Ranking nanobody variants against the CARD11 CARD domain

The target is the CARD domain of human caspase recruitment domain-containing protein 11 (CARD11).

Target sequence: EEDALWENVECNRHMLSRYINPAKLTPYLRQCKVIDEQDEDEVLNAPMLPSKINRAGRLLDILHTKGQRGYVVFLESLEFYYPELYKLVTGKE

Starting nanobody, numbered sequentially along the chain: QLQLVESGGGLVQAGGSMRLSCAASRNTFGYIMGWHRQAPGKQRELVAKIIRGFTIYADSVKGRFTISRDNTKNTVYLQMNSLKVEDTAVYYCAARRRLSSSAYWGQGTQVTVSS

Here is the predicted structure of the unmutated complex.
Amino acid sequence: EEDALWENVECNRHMLSRYINPAKLTPYLRQCKVIDEQDEDEVLNAPMLPSKINRAGRLLDILHTKGQRGYVVFLESLEFYYPELYKLVTGKE
Amino acid sequence: QLQLVESGGGLVQAGGSMRLSCAASRNTFGYIMGWHRQAPGKQRELVAKIIRGFTIYADSVKGRFTISRDNTKNTVYLQMNSLKVEDTAVYYCAARRRLSSSAYWGQGTQVTVSS
Repeated sequence: EEDALWENVECNRHMLSRYINPAKLTPYLRQCKVIDEQDEDEVLNAPMLPSKINRAGRLLDILHTKGQRGYVVFLESLEFYYPELYKLVTGKE
Repeated sequence: QLQLVESGGGLVQAGGSMRLSCAASRNTFGYIMGWHRQAPGKQRELVAKIIRGFTIYADSVKGRFTISRDNTKNTVYLQMNSLKVEDTAVYYCAARRRLSSSAYWGQGTQVTVSS
């Protein structure tokens, strides 16, 4: 079940939130259609999310609601933009 | 199996331009395509990579190099402008299937920038 794989993301939430710039990931996530314009706007432009850490956390929460496809596409974006975080979450080289 | 063949390398004066090509033996849809380089005595380093039109560049080449992809020719290019002596290296094309540990590499092409 992909829920067990999402636990690896949650175990690393602190590092992911600290280092991810959501604006680098959202165009890829939009193109792959795992998030829509409303999701992107909520992450990038919400007045109640003033810091990058808060915005990264919100992005992770939204992606969690997108099921297994959300997980897979998120990993693709990490592999491309943040390969060290990808290695941390997956244990892969 | 995927084969990659680089071409376009050679000798160029500093400040000059050169375009490298990487021809793939088949469609590379689903692959992260990239260019790496290795200077004498140094480790191989990422120069640029591309997936679905999204690109990343090493800081040392940002603004001077452009990676691009022609899907109709299964070819990836590296346009190198404002070349510096420190850009001298063997340049390798790489393809990595998304979420895979395995990469395919070309044989490399030498780029030499003279002052």

All structures and rankings here are computed predictions, with no measured affinities behind them.

The first design changes R96→K in the binder's CDR3 and ranks better than the start. Arginine only grazes target E79, whereas lysine forms a salt bridge with it and a hydrogen bond to the backbone of target E93. Both side chains are positive, so the gain probably comes from how the charge is placed. This becomes the parent sequence, on which further changes are made.

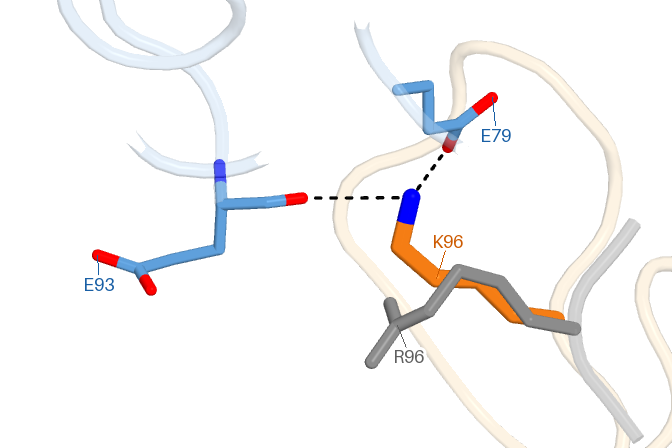
R96→K beside target E79 and E93, with the old side chain gray, the new one orange and target residues blue. These views use one predicted model apiece and draw its polar contacts as dashes; the description keeps to bonds found in a majority of the models.

T55→V in CDR2 leaves the ranking about level, and the parent sequence stays. Both side chains merely brush target F80, which may be why trading a hydroxyl for a methyl matters little.

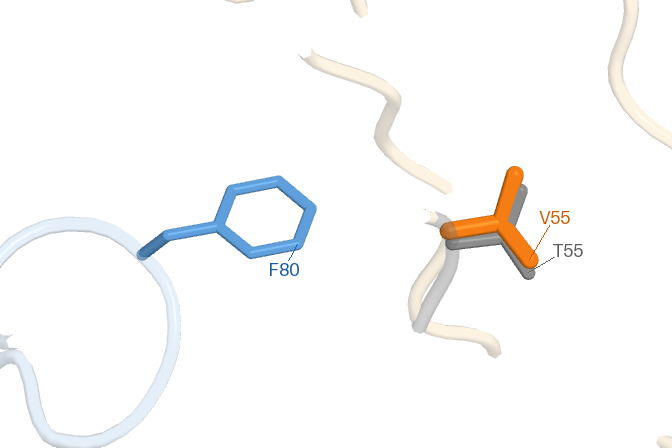
T55→V beside target F80.

With I56→W in CDR2, the modelled interface deteriorates. Isoleucine rests against target F80 and Y81, while tryptophan keeps only F80. Binder R52 also loses its hydrogen bonds to target Y28 and Q31 and its packing against Y28, so part of the cost may be indirect.

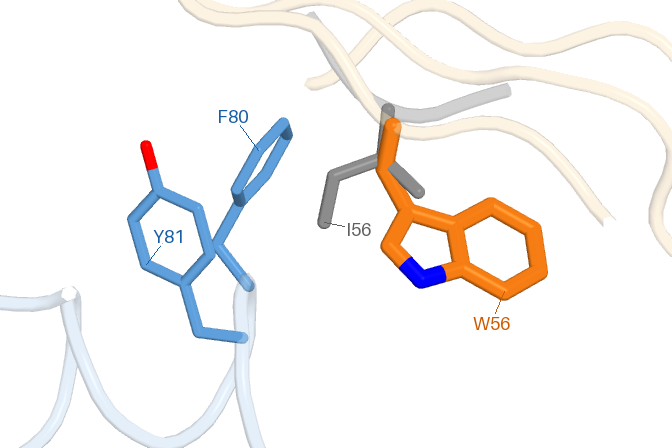
I56→W beside target F80 and Y81.

F54→V, also in CDR2, ranks far worse. Phenylalanine lies against P27, Y28 and Q31 on a target helix, and with valine the binder cannot be placed reliably. The short, branched side chain probably cannot cover the surface that the ring does.

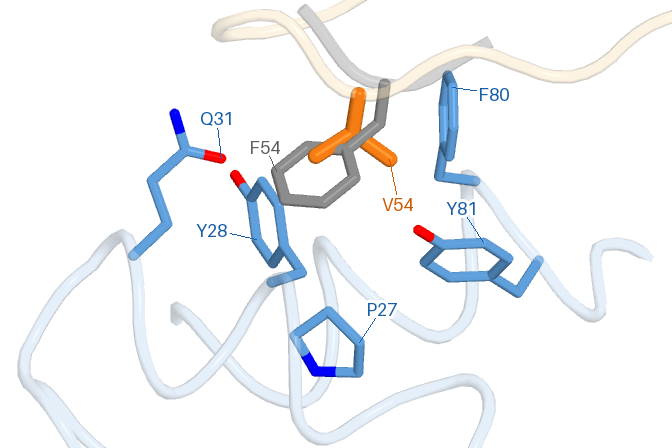
F54→V with target P27, Y28, Q31, F80 and Y81.

In CDR3, K96→H is predicted to weaken binding greatly. Histidine hardly reaches target E79, and both the salt bridge and the bond to the target E93 backbone disappear. Binder L99 loses its backbone hydrogen bond to E79 too. Shorter and mostly uncharged at neutral pH, histidine seems a poor partner for this acidic spot.

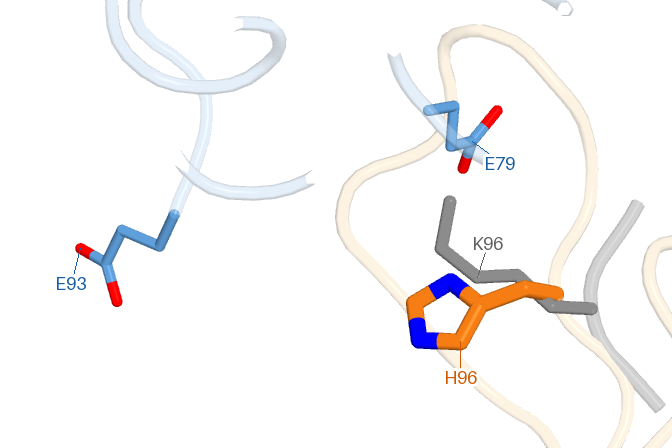
K96→H beside target E79 and E93.

K96→T ranks far worse as well. The small, neutral threonine makes neither of lysine's bonds, and binder L99 loses contacts with target E76, E79 and Y86. This supports the inference that position 96 needs a well-placed positive charge.

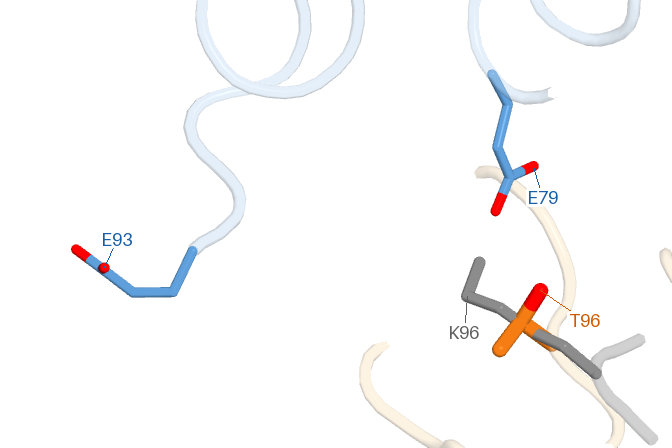
K96→T beside target E79 and E93.

The next design combines R52→M in CDR2 with K96→N in CDR3, and the modelled interface deteriorates sharply. In the parent sequence, binder R52 contacts target Y28, Q31 and C32 while binder K96 pairs with target E79. The variant lacks both positive charges and has no dependable binding geometry, so the loss cannot be divided between the changes.

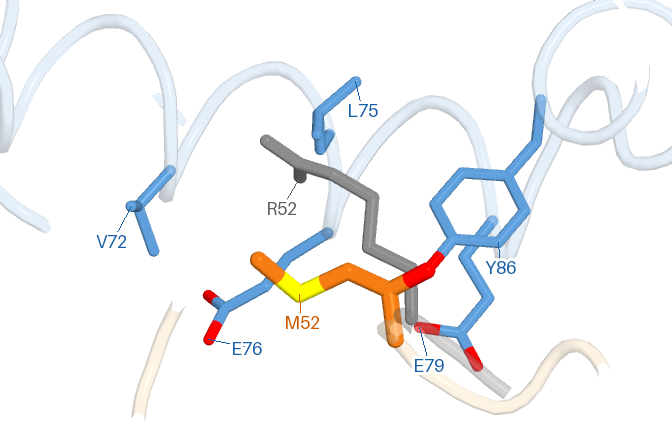
R52→M, with the old binder laid onto the new pose, near target V72, L75, E76, E79 and Y86.

I56→S ranks worse. Serine retains contact with target F80 but not Y81, and binder R52 again loses its hydrogen bonds to target Y28 and Q31. A small and a large replacement thus behave alike, suggesting a disturbance of CDR2 that size alone does not explain.

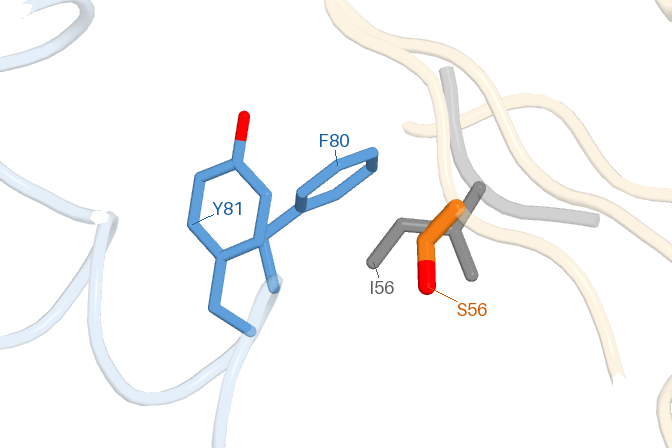
I56→S beside target F80 and Y81.

S101→A in CDR3 leaves predicted binding essentially unchanged and is not kept. Serine skims target K92 and E93, while alanine sits against E93 and hydrogen-bonds to it through its own backbone. Binder K96 gains a salt bridge to E93, but binder L99 loses its bond to K92. New contacts do not guarantee a better ranking.

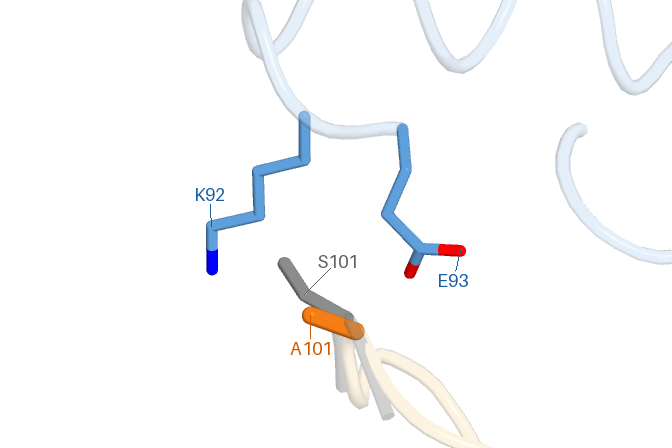
S101→A beside target K92 and E93.

Together, I51→W in CDR2 and S100→R in CDR3 are predicted to weaken binding. Tryptophan extends the contact from target F80 to Y28, E76 and S77, but binder R52 loses hydrogen bonds to target Y28 and Q31 and packing against target C32. Position 100 stays at the fringe of the interface. This design alone cannot show which change is responsible.

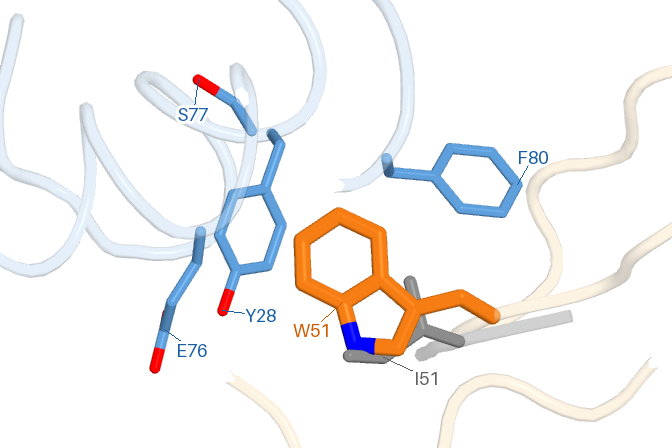
I51→W with target Y28, E76, S77 and F80.

R98→E in CDR3 ranks far worse. Arginine lies against target E76 and forms a salt bridge with it, whereas the glutamate variant yields no trustworthy complex. Repulsion is a plausible cause, since the change puts a negative charge beside the target's acidic E76 and E79.

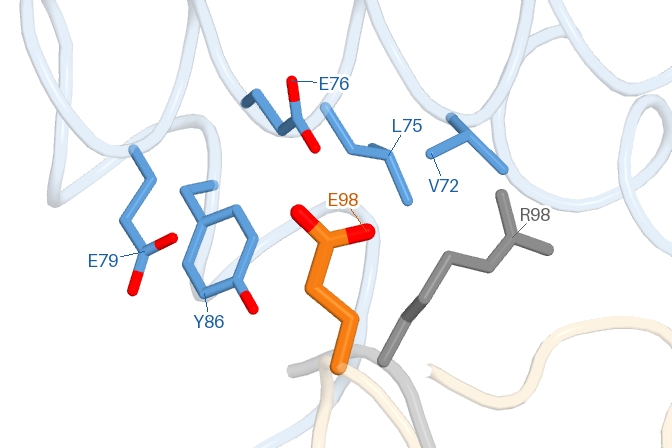
R98→E, with the old binder laid onto the new pose, near target V72, L75, E76, E79 and Y86.

After L99→Y in CDR3, the modelled interface deteriorates severely. Leucine nestles among target L75, E76 and Y86, with its backbone bonded to target E79 and K92. Tyrosine adds a hydrogen bond to the backbone of target V72 but gives up the E76 and K92 contacts. The site appears to suit a compact aliphatic group better than a long, rigid ring.

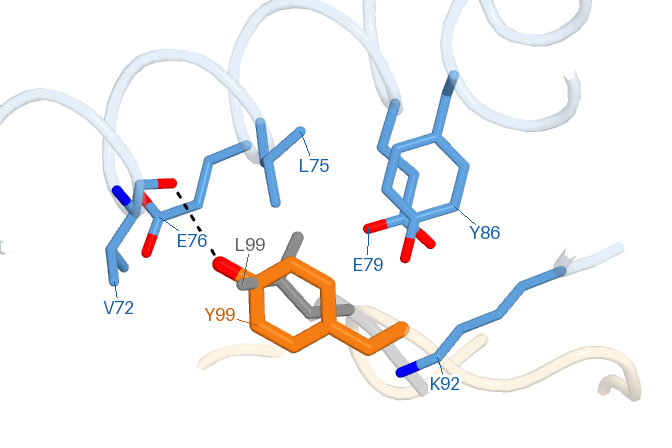
L99→Y with target V72, L75, E76, E79, Y86 and K92.

K49→Y in CDR2 is predicted to weaken binding by a wide margin. Lysine lies along target F80 and donates a hydrogen bond to its backbone. With tyrosine the binder's placement is uncertain, perhaps because a stiff ring cannot mimic that flexible chain and its amine tip.

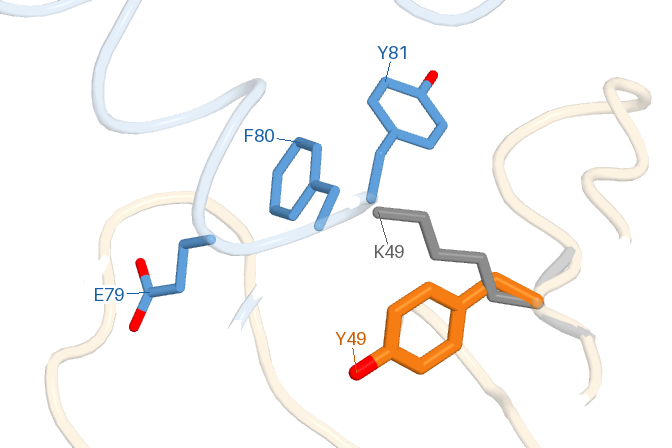
K49→Y, with the old binder laid onto the new pose, near target E79, F80 and Y81.

With I51→L in CDR2, the modelled interface improves. Leucine keeps the contact with target F80 and adds target Y28, although binder R52 loses its hydrogen bond to Y28. Moving the branch point outward probably fits the hydrophobic side chain better to these two rings. L51 joins K96 in the parent sequence.

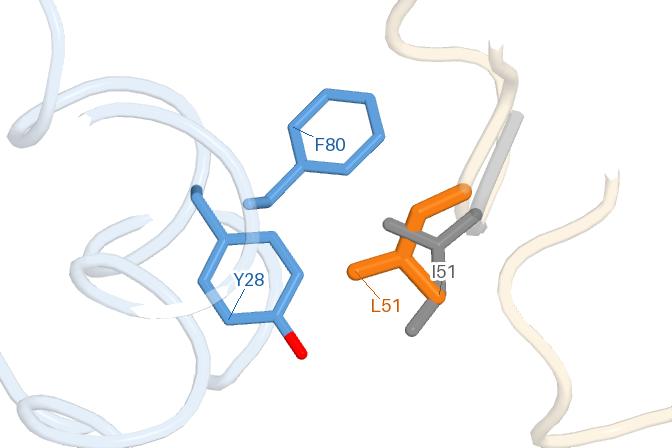
I51→L beside target Y28 and F80.

L51→W ranks about the same as the new parent sequence, so leucine stays. Tryptophan touches both target Y28 and F80 and hydrogen-bonds to Y28, while binder R52 loses its packing there. This design differs from the earlier tryptophan design only in keeping S100, which points to S100→R as the liability in that pair, though its faint contacts do not show why.

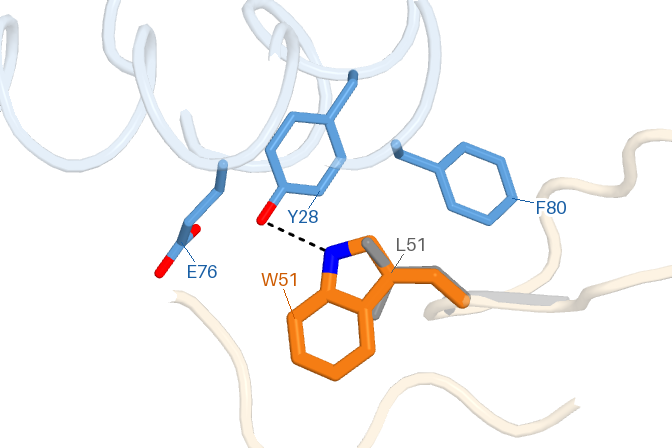
L51→W with target Y28, E76 and F80.

Pairing I56→K with S101→A ranks far worse. Lysine holds target F80 but not Y81, alanine makes no lasting contact, and binder R52 again comes away from target Y28. Since S101→A was neutral earlier, lysine is the likelier cause, but neither change is tested alone on this parent sequence.

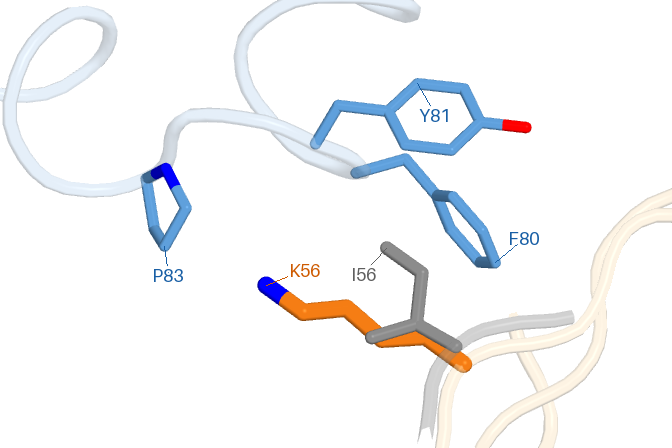
I56→K with target F80, Y81 and P83.

Combining I56→D with R98→P ranks slightly better, and both changes are kept. Aspartate contacts target F80 but not Y81, and proline stays against target E76 without the salt bridge. These contacts do not explain the gain. Proline may stiffen CDR3 in a useful shape, but neither change can be credited separately.

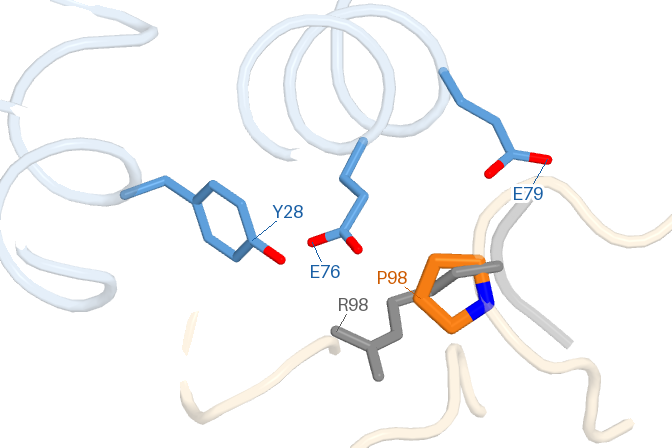
R98→P with target Y28, E76 and E79.

This last design is the best overall. It carries I51→L, I56→D, R96→K and R98→P, ranks far better than the start, and has a confidently predicted interface.

Final sequence: QLQLVESGGGLVQAGGSMRLSCAASRNTFGYIMGWHRQAPGKQRELVAKILRGFTDYADSVKGRFTISRDNTKNTVYLQMNSLKVEDTAVYYCAAKRPLSSSAYWGQGTQVTVSS

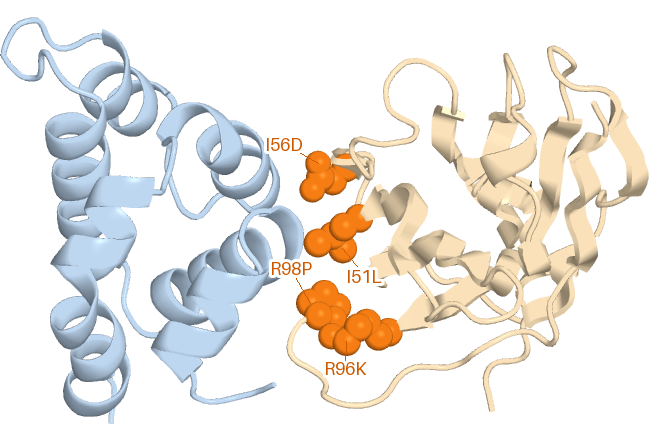
The final complex, with the target pale blue, the binder pale orange and side chains that differ from the start as orange spheres.

The predictions favor a binder that covers the target's aromatic Y28 and F80 with CDR2 and meets its acidic E76 and E79 with CDR3. In CDR2, they favor lysine at 49 to bond with the target backbone, leucine or tryptophan at 51 to span both rings, and the phenylalanine ring at 54. Binder R52 and CDR1's I32 add contacts, though neither is changed alone. In CDR3, they favor lysine at 96 for the salt bridge to target E79, and leucine at 99 against target L75 and Y86. Binder positions 56 and 98 accept isoleucine with arginine or, slightly better, aspartate with proline, so neither the contact with target Y81 nor the salt bridge to target E76 looks essential. Positions 55 and 101 tolerate the small changes tried singly.

On the binder, the predictions disfavor replacing K96, shrinking F54 to valine, and placing tyrosine at 49 or 99 or glutamate at 98. They also argue against tryptophan or serine at 56, and probably against lysine at 56 and arginine at 100.